Changing a minibinder against an Fe2OG dioxygenase domain

The target is an Fe2OG dioxygenase domain-containing protein from Alphaproteobacteria.

Target sequence: MTELTWRADNIETIANFLSAAECDDYVSWGEAIGFNDAPISTSMGMIMAKDVRNNERVMVDDRDRAQALYSRLSRHLAPSFQHRWQPVGLNERLRLYRYDVGQKFDWHRDSHFARDNGERSYFTFLIYLNDDFEGGATSFCDDTGLMPDGPLRIIPEKGMALLFHHPIMHRGDPVIRGRKYVLRTDVMYRRAR

Starting minibinder: MRKYPNLTDEEADALLEAVRQGNIREFRRLIQDIQRRNPEALKDALDFLYEAEDEEIEDRELYYYFFRAQSYLRRLMRRNGLMSPRER

Predicted complex (target, then binder):
Amino acid sequence: MTELTWRADNIETIANFLSAAECDDYVSWGEAIGFNDAPISTSMGMIMAKDVRNNERVMVDDRDRAQALYSRLSRHLAPSFQHRWQPVGLNERLRLYRYDVGQKFDWHRDSHFARDNGERSYFTFLIYLNDDFEGGATSFCDDTGLMPDGPLRIIPEKGMALLFHHPIMHRGDPVIRGRKYVLRTDVMYRRAR
Amino acid sequence: MRKYPNLTDEEADALLEAVRQGNIREFRRLIQDIQRRNPEALKDALDFLYEAEDEEIEDRELYYYFFRAQSYLRRLMRRNGLMSPRER
């Protein structure tokens, strides 16, 4: 059974969110589209910064897949965030990441996604699509005092989902052996009236 | 009825000023003073800061300052039984 596990304030995991077969389908889908070098988002726009991020990415808008993922996710979500934002779906822009040996996505905070209708994202939603690699953890840095016992590391498990609030500092650790695949999108929220 | 009945206007103004300046040390001091006066006021302080954040979501630096302050306050409230571990 899927089970939501609290790891720290606004950092949670859900074991077995996707089946192994579903994970394999996402990997095949990404490979069929073709992975590319990925820039980073800065206040000055999109730039290529290989010392910060050198993994590869597929980015595709797919409302049907986003809706299917959300229908499975929604029962795990709190009914509100900050007492006034209600979860309503996922960002239809799906991102698949592929990390080869030595590739990483260094320390960063995620940005929100906002729609013209006032909906906005607050949580990053990741799914590990495989675990037959070494390294490649998702590390969280305690720059707020949320994790007084030191950094938190999430060890990927095939089909496990990870939810975290966008501004939490995190890193995709370097892959030491093998190849890592991750699906990423955002949980979208609407303001309660 | 006052929207934040346990938080004084002076306390609210001071908290907001500390957050907007990124002064986490001052923010912590203010929260500790509020806690000593009335631990239940921390609930109002958190709700006040959540509402104030809504206007700053487009300013990445200010959004981070709100996030950091709120994170400290949530942790303090959980330690004192004022907030459950899963409450957001």

All structures and effects on binding described here come from computation, and none has been measured.

Trial 1. What happens when the starting binder, our initial reference, takes I57L in the loop before helix 4 and Y63F in that helix?

Prediction: Computed binding goes down. I57 rests against target H112, R120 and Y122, whereas leucine holds only R120. F63 still touches target P167 and gains H112, but lacks the hydroxyl that hydrogen-bonds to H165. Either loss could matter, and the reference stays.

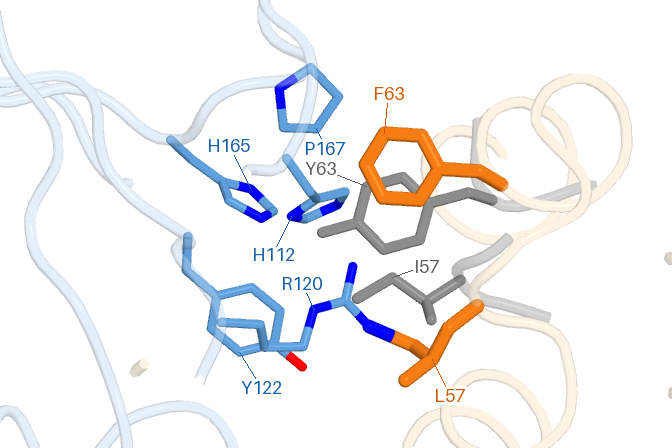
Y63F and I57L near target H112, R120, Y122, H165 and P167, with old side chains gray, new ones orange and target residues blue. The close-ups each come from a single predicted structure, whose polar contacts are dashed; the description keeps to bonds found in a majority of the models.

Trial 2. How does the binder fare with R60Y, Q70F and R74E, all in helix 4?

Prediction: It is predicted to bind more weakly, so the changes are dropped. Y60 loses arginine's hydrogen bond to target S111, and position 70 only grazes target Q82 either way. R74E replaces a salt bridge to target D9 with a like charge that finds no partner, a plausible cause of the decline.

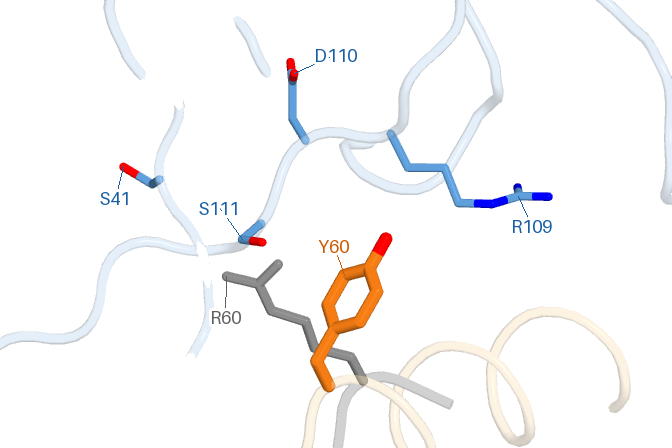
R60Y beside target S41, R109, D110 and S111.

Trial 3. What follows from E53Y in helix 3 with Y64H and S71P in helix 4?

Prediction: Computed binding falls sharply, and the variant is discarded. In the reference, E53 is marginal, Y64 lies against target R109 and D143, and S71 meets target L146. The variant cannot be placed reliably, so its contacts are unknown. Proline lacks the backbone NH that a helix needs, making S71P a suspect.

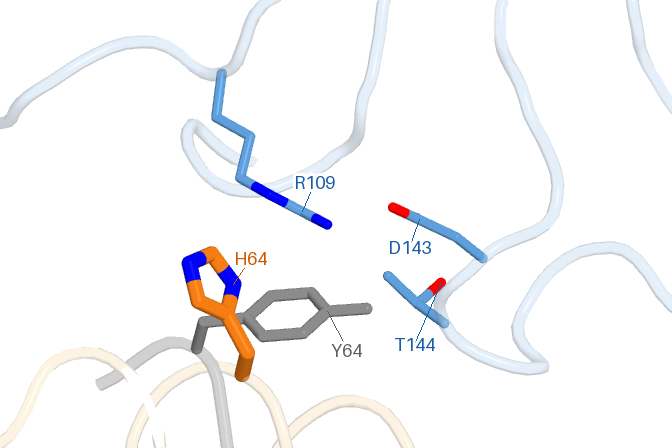
Y64H with target R109, D143 and T144.

Trial 4. What is the effect of R75Y in helix 4 and R86G in the C-terminal tail?

Prediction: The pair is predicted to be helpful and gives a new reference. Position 75 moves from target P148 to L146, a nonpolar neighbor that may suit an aromatic ring. Position 86 stays peripheral, but binder P85 now settles against target W6, perhaps because glycine frees the tail. These gains appear to outweigh the lost contacts of binder S71 with target L146 and binder E87 with target H83.

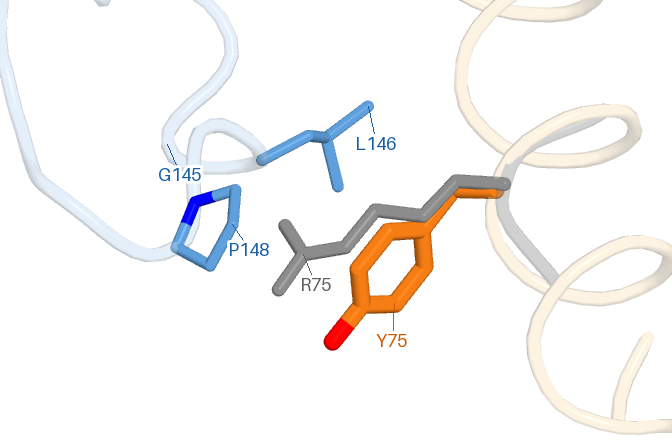
R75Y near target G145, L146 and P148.

Trial 5. Helix 4 now receives R60H, Q70L and R74Y. How does binding respond?

Prediction: The set is predicted to be very harmful and is rejected. H60 loses the hydrogen bond to target S111, and neither L70 nor Y74 holds a lasting contact. Binder P85 also leaves target W6. As in trial 2, the salt bridge to target D9 disappears, which points toward R74, although positions 60 and 70 change both times too.

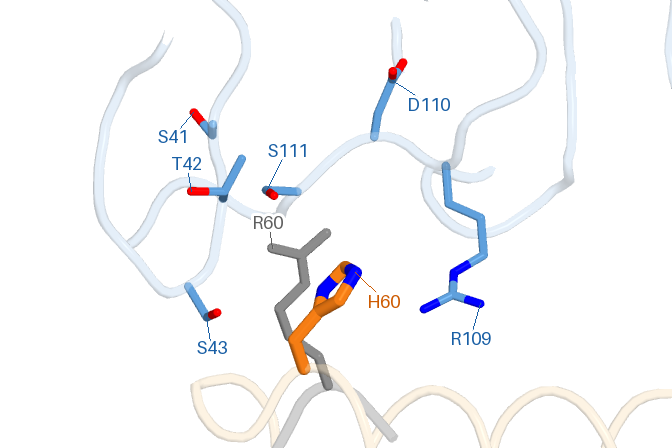
R60H near target S41, T42, S43, R109, D110 and S111.

Trial 6. What about Y50F in helix 3 together with F67Q and Y72D in helix 4?

Prediction: The variant is predicted to bind far more weakly and has no dependable placement, so the reference stands. There, Y50 meets target Q82 and R84, F67 covers target P167 and I168, and Y72 brushes target L146. Putting polar side chains beside these last nonpolar surfaces may be the problem, but the changes cannot be separated.

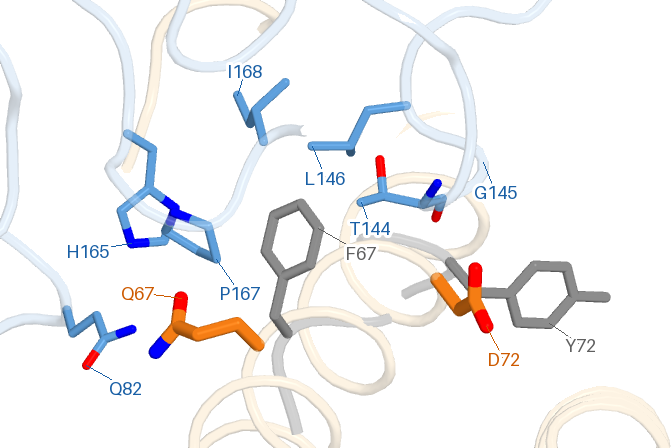
F67Q and Y72D with target Q82, T144, G145, L146, H165, P167 and I168.

Trial 7. Where do R78E in helix 4 and G86P in the tail lead?

Prediction: Computed binding drops steeply, and neither is kept. R78 also forms a salt bridge with target D9, which glutamate cannot do. P86 gains contact with target W6, but binder P85 loses both its packing and its backbone hydrogen bond there. Charge reversal and a stiffer tail could each contribute.

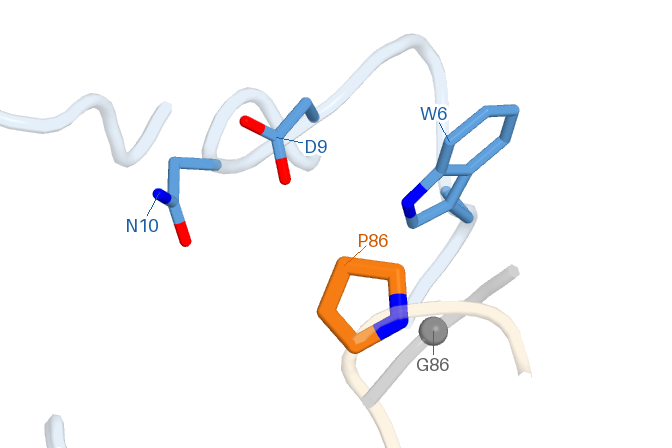
G86P beside target W6, D9 and N10.

Trial 8. How do D54E in helix 3, Y64F in helix 4 and G86D in the tail compare with the reference?

Prediction: They are predicted to be harmless but no better, and are left behind. E54 preserves the salt bridges to target R84 and R191 and also reaches W85 and R120. F64 gives up hydrogen bonds to target R109 and D143 but still lies against both, while D86 has no stable partner. Either acid seems to serve at position 54.

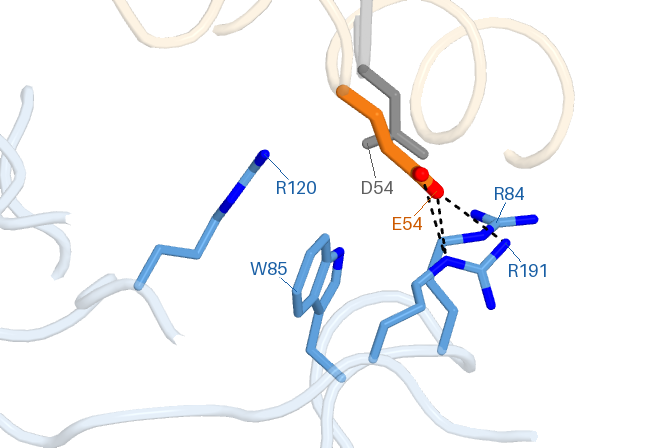
D54E with target R84, W85, R120 and R191.

Trial 9. What comes of R28A in helix 2 with Y64V and R79K in helix 4?

Prediction: Computed binding goes up, and this becomes the reference. A28 loses a hydrogen bond to the target T144 backbone, V64 keeps only the packing against target R109, and position 79 stays out of contact. Elsewhere, binder I24 meets target L146 and binder E58 pairs with target R120, while binder Y75 leaves L146 and binder I57 leaves target H112. Smaller side chains may let the binder reseat, though the mixed contacts give no clear explanation.

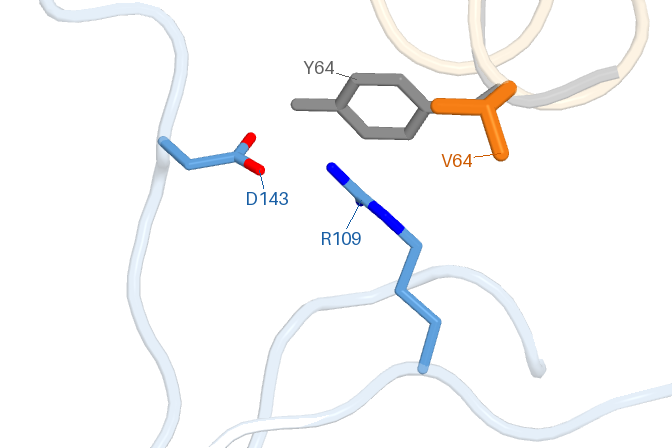
Y64V near target R109 and D143.

Trial 10. What results from A52M in helix 3, S71K in helix 4 and S84G in the tail?

Prediction: Computed binding is about level, so nothing carries forward. Binder positions 52 and 84 remain off the interface. S71 only skims target D9 and M147, whereas lysine lies along M147 and forms a salt bridge with D142. The added contacts bring no evident benefit.

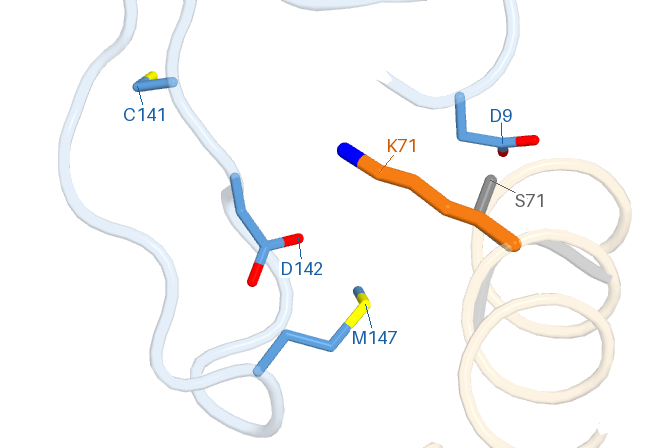
S71K with target D9, C141, D142 and M147.

Trial 11. And if S71K comes instead with D33A in helix 2 and E55I in helix 3?

Prediction: This too is predicted to be neutral, and the reference holds. Positions 33 and 55 have no lasting target contact before or after. K71 again meets target M147, but the D142 salt bridge does not recur, suggesting that it is not a firm anchor.

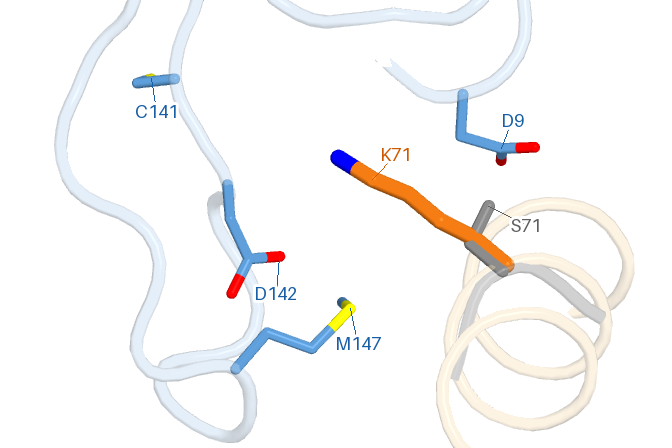
S71K near target D9, C141, D142 and M147.

Trial 12. What happens with D54R in helix 3, Y75V in helix 4 and G86L in the tail?

Prediction: The combination is predicted to weaken binding greatly and is dropped. R54 puts a positive charge beside target R84 and R191, where aspartate made salt bridges. Repulsion is a likely cause, even though binder D47 and E51 now pair with target R84. V75 also trades tyrosine's contacts with target M147 and P148 for L146, and L86 remains peripheral.

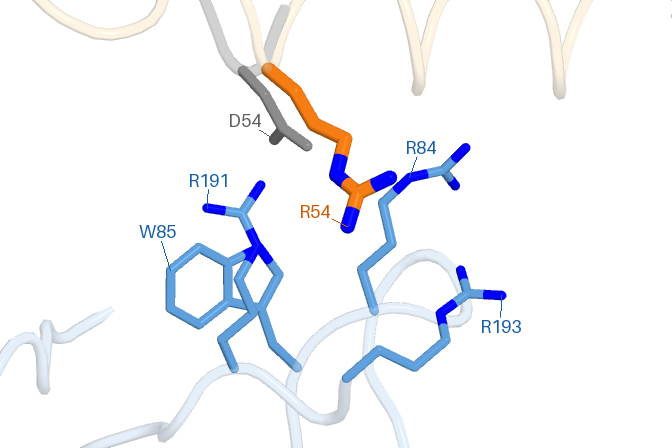
D54R with target R84, W85, R191 and R193.

Trial 13. How does the reference take R60Y and L73I, both in helix 4?

Prediction: Computed binding hardly moves, and the pair is not adopted. R60 by now only grazes target S111, while tyrosine rests on it and hydrogen-bonds to the target D110 backbone. Position 73 stays out of contact. Tolerance of R60Y here strengthens the suspicion that R74E caused the decline in trial 2.

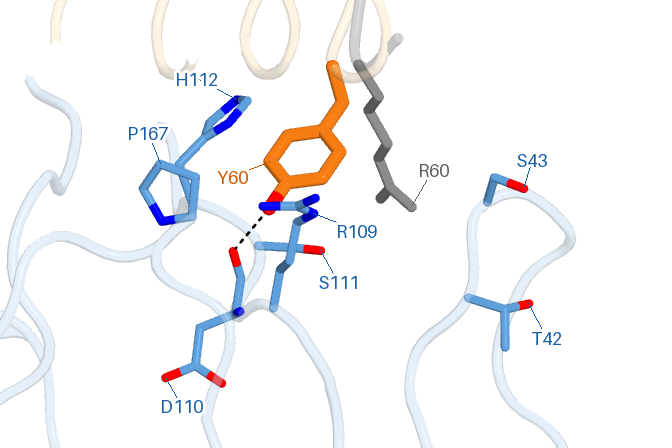
R60Y among target T42, S43, R109, D110, S111, H112 and P167.

Trial 14. What do F27A and Q32R in helix 2 do alongside R88N at the end of the tail?

Prediction: They are predicted to strengthen binding and define a new reference. N88 exchanges arginine's salt bridge to target E12 for hydrogen bonds to W6, E12 and the N10 backbone. A short amide that both donates and accepts hydrogen bonds may fit this spot well. Positions 27 and 32 hold no direct contact but could act indirectly, as binder A28 gains target L146 and binder Y63 gains target Y122.

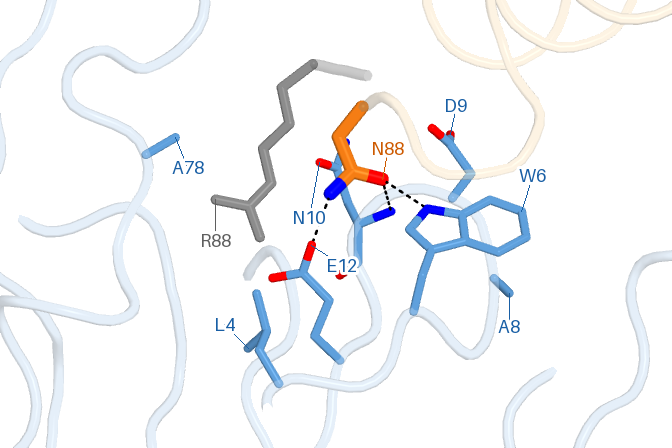
R88N near target L4, W6, A8, D9, N10, E12 and A78.

Trial 15. What is the outcome of R60D and Y72F in helix 4 with P85S in the tail?

Prediction: Computed binding is essentially unchanged, as is the reference. Position 60 only skims target S111 with either charge, and F72 retains tyrosine's contact with target L146. S85 preserves the packing and backbone hydrogen bond to target W6, so that contact appears not to require proline.

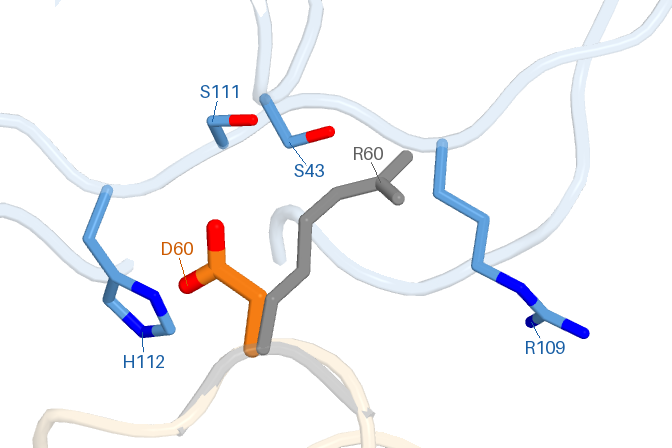
R60D near target S43, R109, S111 and H112.

Trial 16. How does binding respond to V64D and R74N in helix 4 with N88I in the tail?

Prediction: The changes are predicted to be severely harmful and are discarded. With no trustworthy model of this complex, only the old contacts offer clues. Aspartate replaces the valine against target R109, N74 lacks the charge to pair with target D9, and I88 lacks the side-chain amide suited to target W6, N10 and E12. Any of these could contribute.

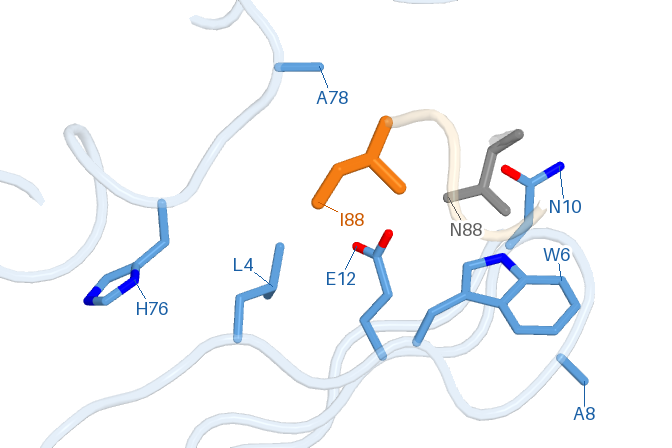
N88I, laid onto the reference pose, with target L4, W6, A8, N10, E12, H76 and A78.

Trial 17. What follows from I57L and E58T in the loop before helix 4, with Y75I in that helix?

Prediction: Computed binding goes down substantially, and the reference is retained. Leucine again keeps target R120 but loses Y122, while T58 loses glutamate's salt bridge to target R120 and hydrogen bond to H112. I75 keeps target P148 but swaps M147 for L146, and binder Y50 loses its hold on target H83 and R84. The weakened loop contacts are a plausible cause, though they are not tested alone.

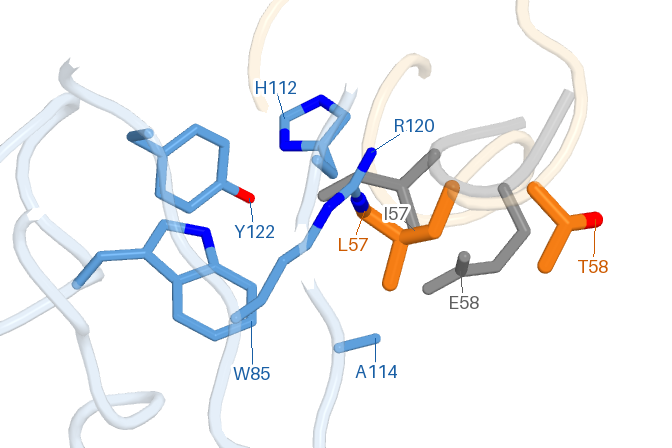
I57L and E58T with target W85, H112, A114, R120 and Y122.

The best design comes from trial 14 and carries F27A, R28A, Q32R, Y64V, R75Y, R79K, R86G and R88N. It is predicted to bind far more tightly than the start, with a confidently modelled interface.

Final sequence: MRKYPNLTDEEADALLEAVRQGNIREAARLIRDIQRRNPEALKDALDFLYEAEDEEIEDRELYVYFFRAQSYLRYLMRKNGLMSPGEN

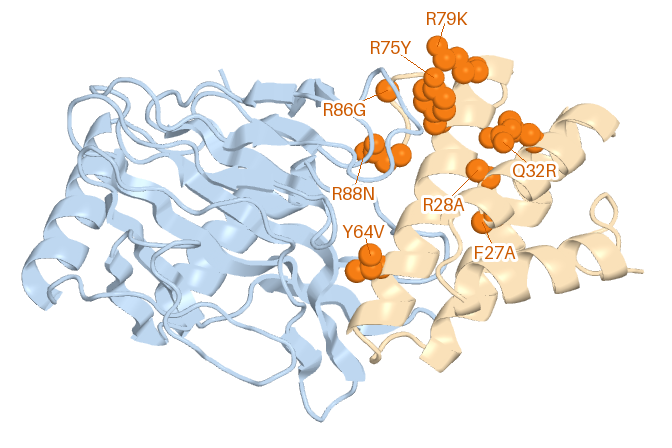
The final complex, with the target pale blue, the binder pale orange and side chains that differ from the start as orange spheres.

What does this target want from a binder? Since every trial combines changes, the preferences for single positions are inferences. The predictions favor matched charges: an acid at binder 54 for target R84 and R191, glutamate at 58 for target R120 and H112, and arginines at 74 and 78 for target D9.

They also favor close nonpolar packing, with binder I57 on target R120 and Y122, binder F67 on target P167 and I168, and binder Y75 on target M147 and P148. Binder I24, A28 and an aromatic ring at 72 gather around target L146, and valine at 64 suffices against target R109. Binder Y50 holds target Q82 through R84, and binder Y63 hydrogen-bonds to target H165. In the tail, the favored arrangement is a backbone bond from position 85 to target W6, glycine at 86 and asparagine at 88. Position 60 tolerates quite different side chains.

The predictions argue against removing or reversing the paired charges, putting proline within helix 4 or at 86, making F67 polar, using leucine at 57, and shrinking Y75 to valine or isoleucine.